# Nanobody design against the CapF C-terminal domain-containing protein

The target is the capsular polysaccharide assembling protein CapF C-terminal domain-containing protein from the Microgenomates group.

Target sequence: MKPALLNPTYIRRDKRGDFFEMLNGSNWENLSYGKMKKGAVIGNHYHKKTYVFFFILSGSATVVTLNVKTSAGDSFTLSDNEGIWFEPYVTHAVVFKKESMFLMGKSIAYDKDNPDTYEYMVVEGK

Starting nanobody, numbered sequentially along the chain: QVQLVESGGGLVQPGRSLRLSCAASGYTISTFWTAWYRQAPGKQRELVASILDEDFIDYADSVKGRFTISRDNGKNTVYLQMNSLKPEDTAVYYCNVAASAYWGQGTQVTVSS

In silico complex, binder last:
């Protein structure tokens, strides 16, 4: 299965500012936020059970994906307020094209004794 | 099925140039991070150059300024232009796509008087 590109499910703009609803009606048990420098690489792994939401809040990144079961691969460029879902068995790397802020959600809580994370590199240079 | 075929290696004198090619089939080469590695006898394989797109190109310090990686998406091929070759550049050069995923069989480059 190929990853699905995402846009906000709701946007409100008024004199107070902007509001973006990233996801609505999905379950997740882990939410992370981060800032990355230009040229940073994160990911290079897949999950066997966990679904991942990844969203650029500001900035830009190229995302490289490969399904390790089917060998289907793709790449995507994400900019402000754009996101992507990663299904299980899709190894992914995020390469930041400029200084960026991101939001990441996972369907399963992190468990350090069984993290459901399997290394499979698609871009070198973490 | 993904296949990578390297070509363009050979024996050359120091100071000369070679152009390596890696022709890909079974996928679109612009989809993935692509690299050239080299391995000299008795040494570890080392990253020489890599490309994801025009804004993400990298080189080993030892080849910077002499080697250029490039991609022709119309031909589904990645190149390594190697100028000002030195005996230290003697190695088997490997094409690598998507890091852990795909490797070519390599092409020999020998630089000697």

Every structure and binding outcome here is computed, and none has been measured.

1. The first variant is Ser30Asp + Trp33Phe. In the binder's CDR1, Ser30 grazes target Ser75, and Trp33 lies against target Val123 and Glu124. When the pair is introduced into the starting design, predicted binding declines sharply. No reliable complex emerges, perhaps because the smaller ring covers less of the target, though the new charge may also matter. The starting design remains the running best.

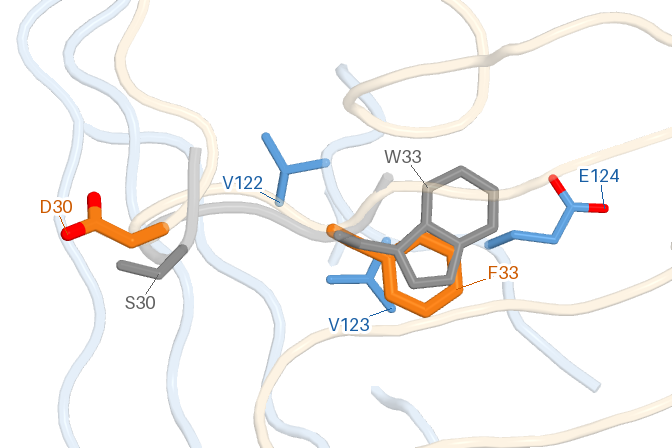
Trp33Phe and Ser30Asp with target Val122, Val123 and Glu124, showing old side chains in gray, new ones in orange and target residues in blue. Throughout, dashed lines are the polar contacts of just the one model drawn; the discussion ignores those that don't recur across predictions.

2. Ala98Leu + Ser100Asp + Tyr102Phe alters CDR3. Ala98 touches target Val122, Ser100 rests on target Tyr120 and Met121 and hydrogen-bonds to the latter's backbone, and Tyr102 brushes target Leu66 and Ser71. The prediction is that this set strengthens binding, and it becomes the running best. Leu98 and Asp100 keep the same partners, with leucine plausibly burying more of the valine, while Phe102 brushes only Ser71. Binder Tyr27 gains hydrogen bonds to the backbone of target Ser71 and Gly73. Binder Phe32 leaves target Val64 and Leu66 for Asp74, which binder Thr31 releases, so some of the benefit may come from CDR1 settling differently.

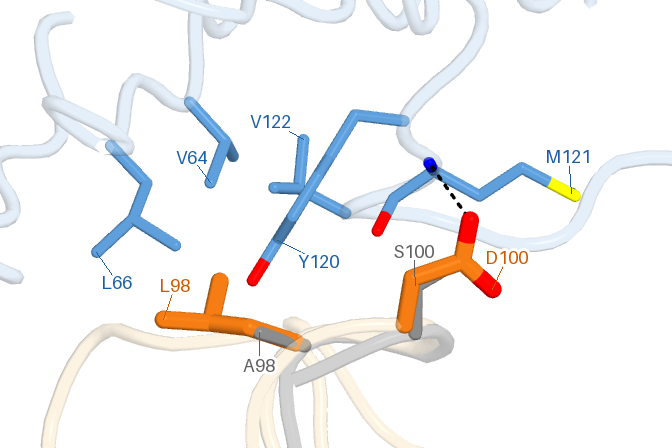
Ser100Asp and Ala98Leu with target Tyr120, Met121 and Val122.

3. Tyr27Gln + Leu98Phe + Asp100Leu replaces the tyrosine bonded to target Ser71 and Gly73, and two residues lying along target Tyr120 to Val122. For the binder carrying these mutations, modelled association is strongly disfavored relative to the running best. It finds no dependable placement. Lost side-chain hydrogen bonds and crowding by the new ring are both possible causes.

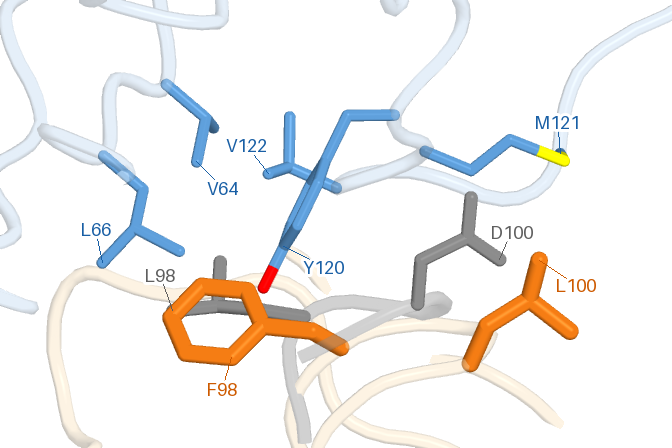
Leu98Phe and Asp100Leu with target Val64, Leu66 and Tyr120 to Val122.

4. Leu52Phe + Tyr59Val changes CDR2, where Leu52 sits against target Thr62 and Val95, and Tyr59 just reaches target Lys126. With both in place, predicted binding falls steeply. The binding mode becomes uncertain. Since Leu52 has the more substantial contact, a reasonable inference is that a rigid ring fits poorly against these target strands.

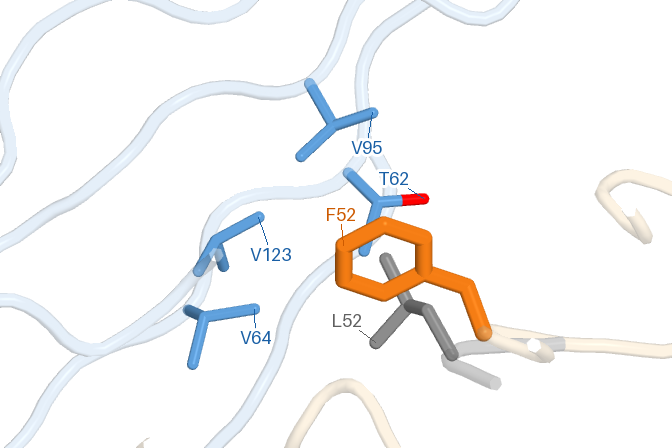
Leu52Phe with target Thr62, Val64, Val95 and Val123.

5. Leu98Ile + Asp100Asn changes the leucine on target Val122 and the aspartate bonded to the backbone of target Met121. In the computed ranking, this set underperforms the running best by a wide margin. Although both mutations are conservative, no convincing complex forms. Isoleucine branches closer to the backbone and asparagine removes a charge, and either could unsettle CDR3.

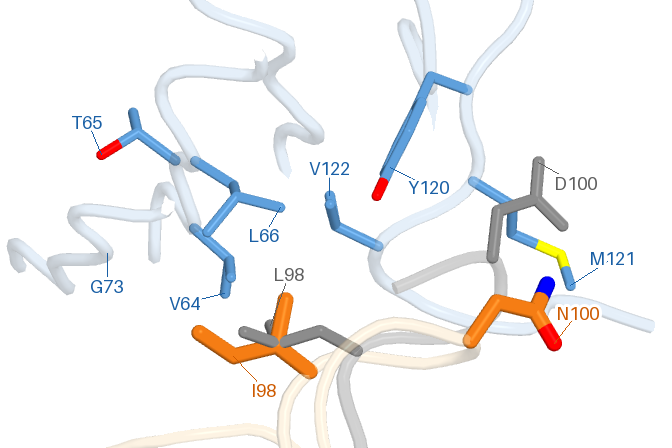
Leu98Ile and Asp100Asn with target Val64, Leu66 and Tyr120 to Val122.

6. Phe56Met + Asp100Met replaces the ring that covers target Val41, Val95 and Val123, along with the aspartate at target Met121. Relative to the running best, the pair makes the predicted interaction much weaker. The binder has no well-defined position. A flexible methionine may cover the valines less well than a flat ring, and at position 100 it is a poor substitute for a polar group.

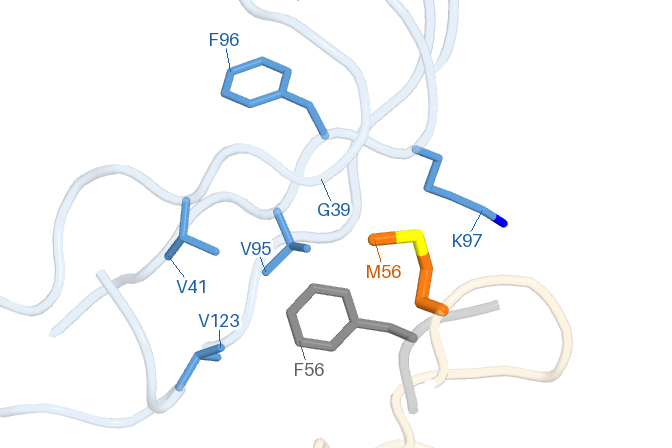
Phe56Met with target Val41, Val95 and Val123.

7. Leu98Val + Ala101Ile changes residues that touch target Val122 and Tyr120, respectively. When these mutations enter the running best, expected binding declines greatly. There is no trustworthy complex to inspect. Both new side chains branch at the beta carbon, which may interfere with the shape CDR3 takes along the target.

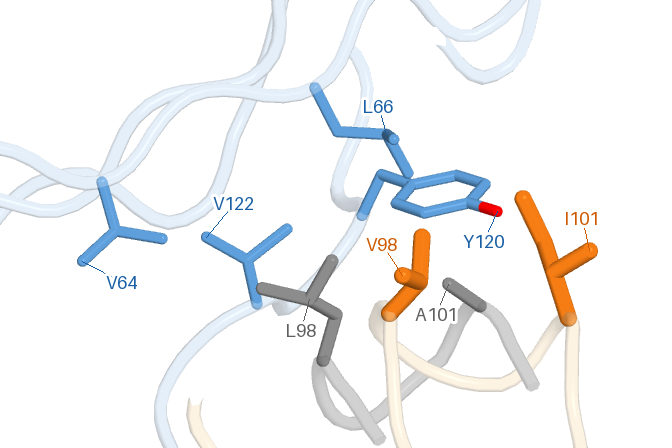
Leu98Val and Ala101Ile, overlaid on the earlier design's pose, with target Val64, Leu66, Tyr120 and Val122.

8. In Tyr59Ser + Ala101Leu, the outgoing tyrosine skims target Lys126 and the alanine sits against target Tyr120. The prediction is that the pair weakens binding severely. No clear binding mode remains. As with isoleucine in variant 7, position 101 may lack room for a larger side chain, although Tyr59 could also be supporting the nanobody's own structure.

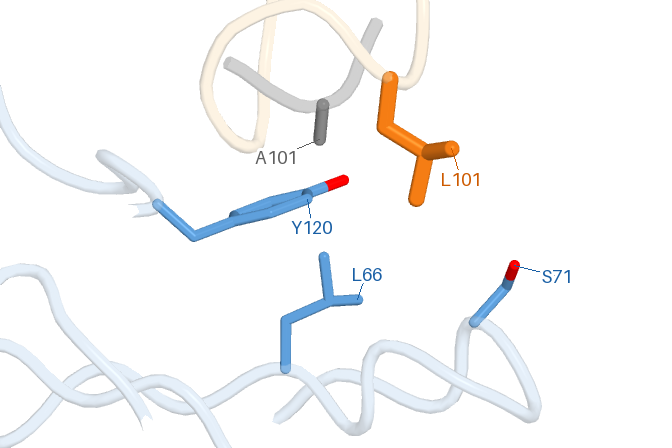
Ala101Leu with target Leu66, Ser71 and Tyr120.

9. Asp58Asn + Asp100Glu alters a salt bridge to target Lys126 and the residue lying on target Tyr120 and Met121. For this binder, predicted association is disfavored relative to the running best. Neutral Asn58 makes only a glancing contact with the lysine, while Glu100 keeps the aspartate's contacts. Losing the salt bridge with nothing in its place is the likeliest cost.

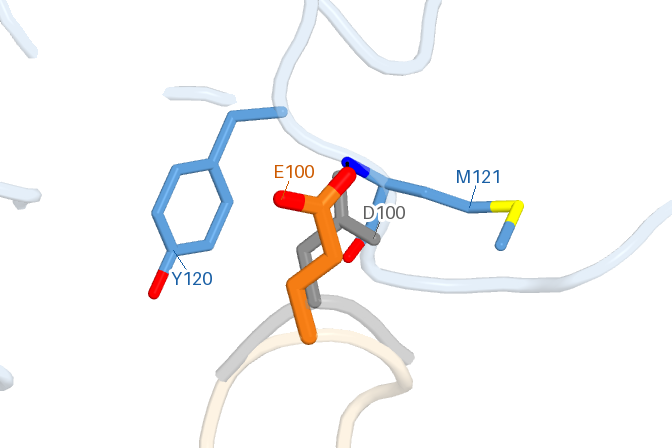
Asp100Glu with target Tyr120 and Met121.

10. Phe56His + Asp100Glu changes the ring on target Val41, Val95 and Val123, and again lengthens the acid at target Met121. With these in place, modelled binding falls far below the running best. The complex is no longer reliably predicted. Glu100 keeps its contacts in variant 9, so suspicion falls mainly on placing a polar histidine against the hydrophobic valines.

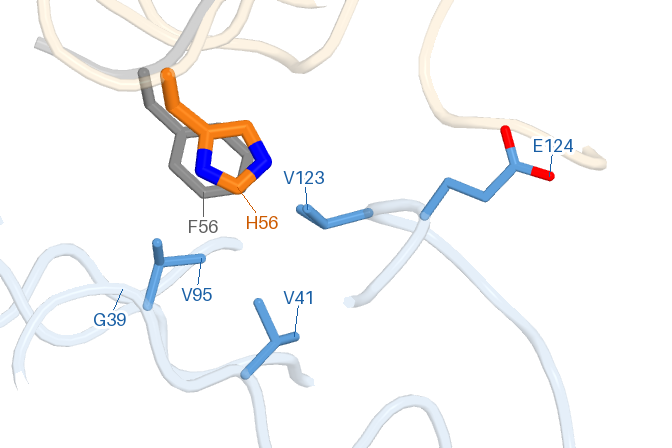
Phe56His with target Gly39, Val41, Val95 and Val123.

11. Trp33Tyr + Asp55Leu replaces the tryptophan on target Val123 and Glu124, and an aspartate in light contact with target Lys97. This set is computed to underperform the running best heavily. Tyr33 keeps both partners and adds target Val122, Leu55 still brushes the lysine, and binder Tyr27 loses its bond to target Ser71. These modest changes do not explain so large a drop, though a smaller ring and the loss of a negative charge near the lysine may contribute.

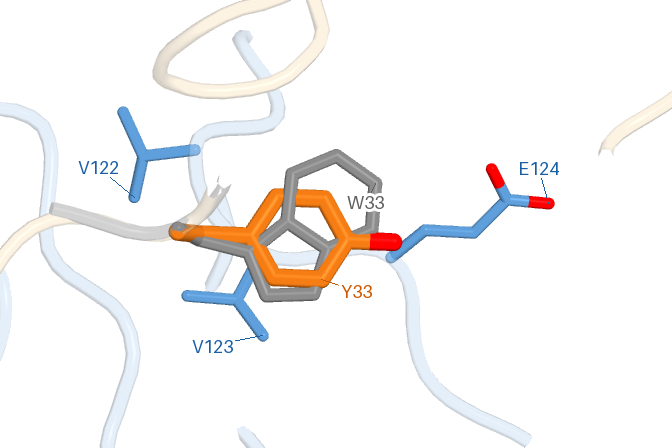
Trp33Tyr with target Val122, Val123 and Glu124.

12. Leu52Trp + Leu98His replaces one leucine on target Thr62 and Val95 and another on target Val122. Relative to the running best, the expected interaction is far weaker. No credible placement is found. Tryptophan may be too bulky, echoing phenylalanine in variant 4, and histidine brings polarity to a nonpolar contact.

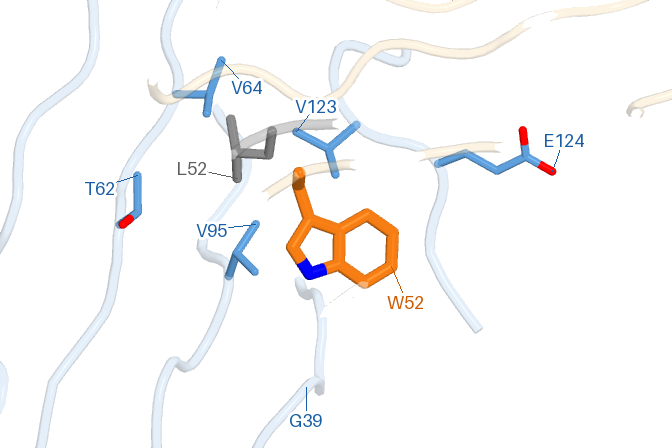
Leu52Trp with target Thr62, Val64, Val95 and Val123.

13. Asp55Asn + Phe56His neutralizes the aspartate near target Lys97 and changes the ring on target Val41, Val95 and Val123. When the pair is introduced, predicted binding declines sharply. The binder's position is unresolved. The mutation shared with variant 10 again suggests that the valines prefer a nonpolar ring, but the lost charge cannot be ruled out.

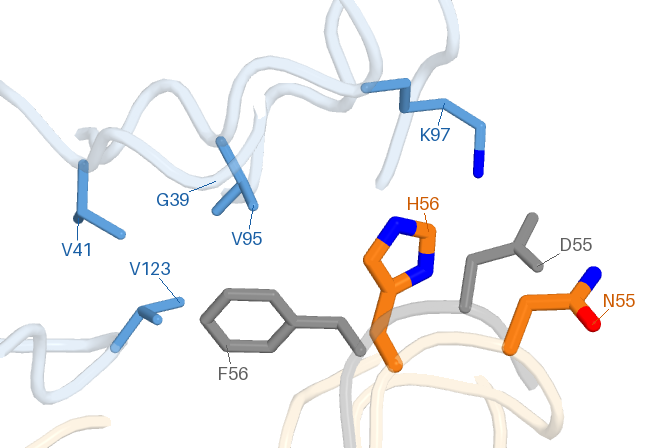
Phe56His and Asp55Asn, overlaid on the earlier design's pose, with target Val41, Val95, Lys97 and Val123.

14. Thr31Arg + Asp58Gln changes a threonine that grazes target Ser75 and the aspartate paired with target Lys126. The prediction is that these mutations strengthen binding, and both are carried into the new running best. Arg31 forms a salt bridge with target Asp74 and a backbone hydrogen bond to Ser75. Gln58 trades its predecessor's salt bridge for a hydrogen bond to the backbone of target Glu124, and binder Leu52 picks up target Val64. The new charge pair probably helps, and glutamine may reach a partner that the shorter asparagine of variant 9 cannot.

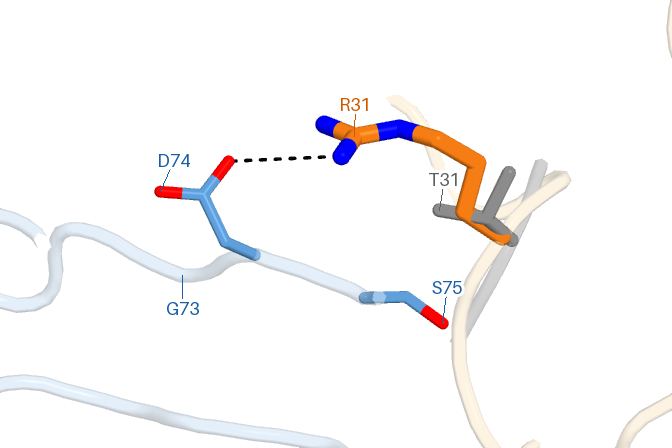
Thr31Arg with target Gly73, Asp74 and Ser75.

15. Asp100Pro + Ala101Gly changes two residues resting on target Tyr120, the first of which also pairs backbone to backbone with target Met121. For this variant, computed association is strongly disfavored relative to the running best. No dependable complex results. Proline has neither a backbone NH nor a polar side chain, so it probably disrupts the hydrogen bonding, while glycine may loosen the loop.

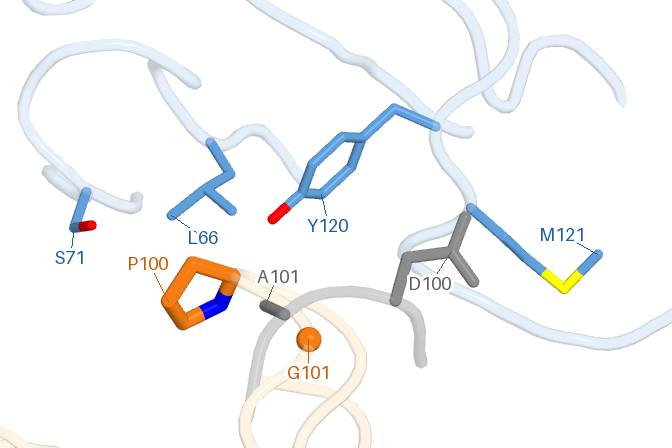
Asp100Pro and Ala101Gly, overlaid on the earlier design's pose, with target Leu66, Ser71, Tyr120 and Met121.

16. Leu98Asp + Asp100Glu + Ala101Pro alters the CDR3 residues that run along target Tyr120, Met121 and Val122. With all three in place, expected binding falls steeply. The binding mode is undetermined. Burying a charge against the valine would be costly, and proline may distort the backbone next to the Met121 pairing.

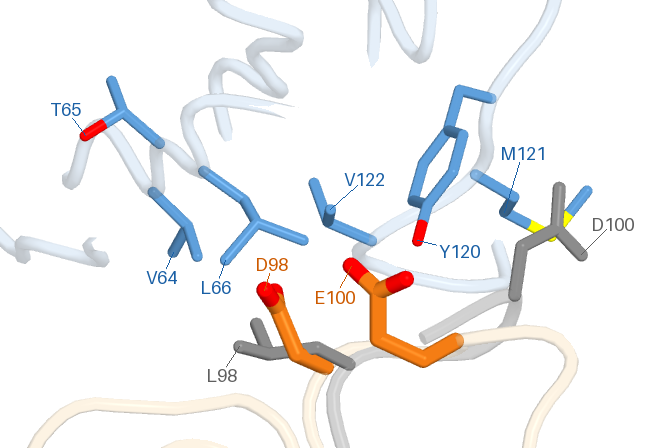
Leu98Asp and Asp100Glu, overlaid on the earlier design's pose, with target Val64, Leu66 and Tyr120 to Val122.

17. Phe32Thr + Thr34Asn replaces a ring lying across target Gly73, Asp74 and Ser75, and a threonine with no consistent target contact. This set is predicted to outperform the running best and takes its place. Neither new residue touches the target consistently, although binder Asp55 now rests against target Lys97. The contacts do not readily explain the gain, which may come indirectly from the shape of CDR1.

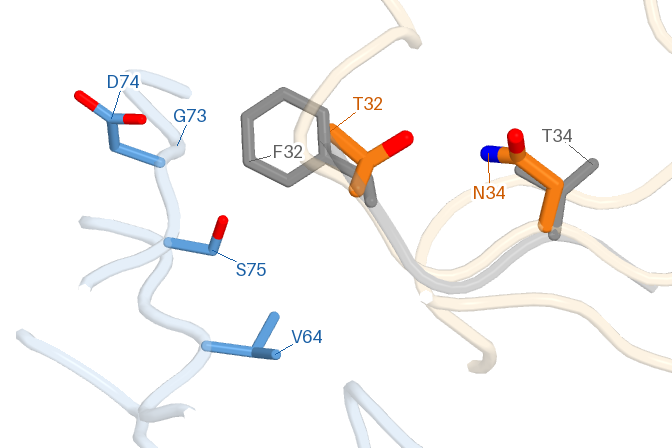
Phe32Thr and Thr34Asn with target Val64, Gly73, Asp74 and Ser75.

18. Phe56His + Gln58His changes the ring on target Val41, Val95 and Val123, and the glutamine that now bonds to the backbone of both target Glu124 and Lys126. Relative to the running best, the pair makes the modelled interaction much weaker. As in the other His56 variants, no reliable complex forms. Poorer coverage of the valines is a likely cause, and His58 may not reproduce glutamine's hydrogen bonds.

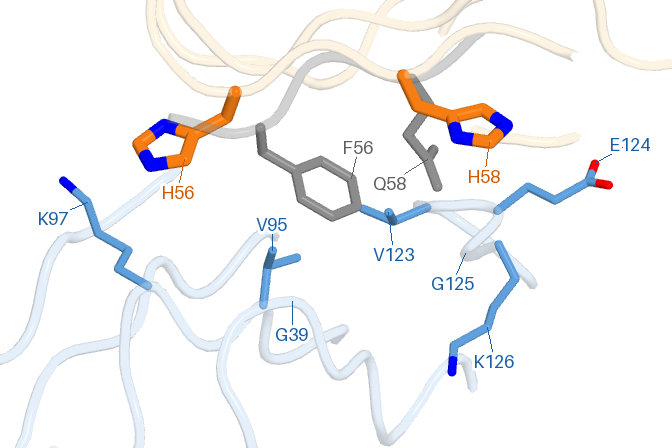
Phe56His and Gln58His, overlaid on the earlier design's pose, with target Val95, Val123, Glu124 and Lys126.

The best design overall is variant 17, which carries Thr31Arg + Phe32Thr + Thr34Asn + Asp58Gln + Ala98Leu + Ser100Asp + Tyr102Phe. Its interface is confidently modelled, and its predicted binding is far better than that of the starting design.

Final sequence: QVQLVESGGGLVQPGRSLRLSCAASGYTISRTWNAWYRQAPGKQRELVASILDEDFIQYADSVKGRFTISRDNGKNTVYLQMNSLKPEDTAVYYCNVLADAFWGQGTQVTVSS

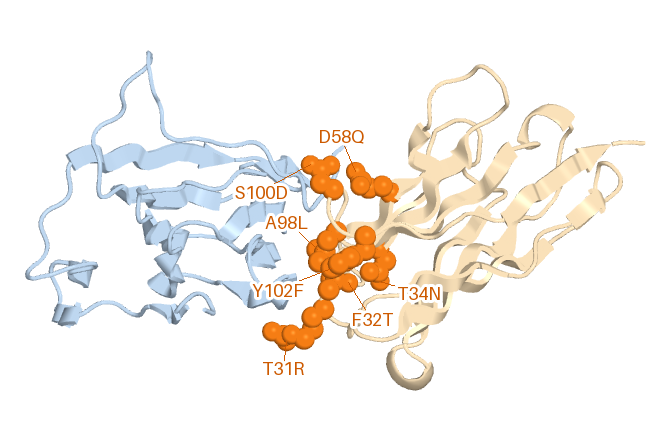
The final complex, with the target in pale blue, the binder in pale orange and the side chains that differ from the start as orange spheres.

## What the predictions favor

Every variant combines mutations, so preferences at single positions are inferences. Along the target's C-terminal loop, the predictions favor binder Leu98 on target Val122, a short polar Asp100 bonded to the backbone of target Met121, and small alanines on either side of that aspartate. Binder Trp33 covers target Val123 and Glu124, and framework Tyr37 and Leu47 also meet that glutamate. Binder Gln58 supplies an amide that reaches the loop's backbone.

On the target's strands, the predictions favor hydrophobic side chains of the existing size: binder Leu52 on target Thr62, Val64 and Val95, and binder Phe56 across the valine patch. Polar contacts complete the interface, with binder Tyr27 bonded to the backbone of target Ser71 and Gly73, Arg31 paired with target Asp74, Asp53 bonded to target Thr62, and Asp55 paired with target Lys97. Binder position 32 needs no aromatic ring, at least alongside Asn34.

The predictions disfavor binders with aromatic residues at 52, histidine or methionine at 56, smaller rings at 33, or beta-branched, aromatic or acidic residues at 98. They also argue against removing the charge at 55, putting hydrophobic residues or proline at 100, and replacing Ala101. Even conservative CDR3 mutations deserve caution, since Leu98Ile + Asp100Asn is enough to lose a reliably predicted complex.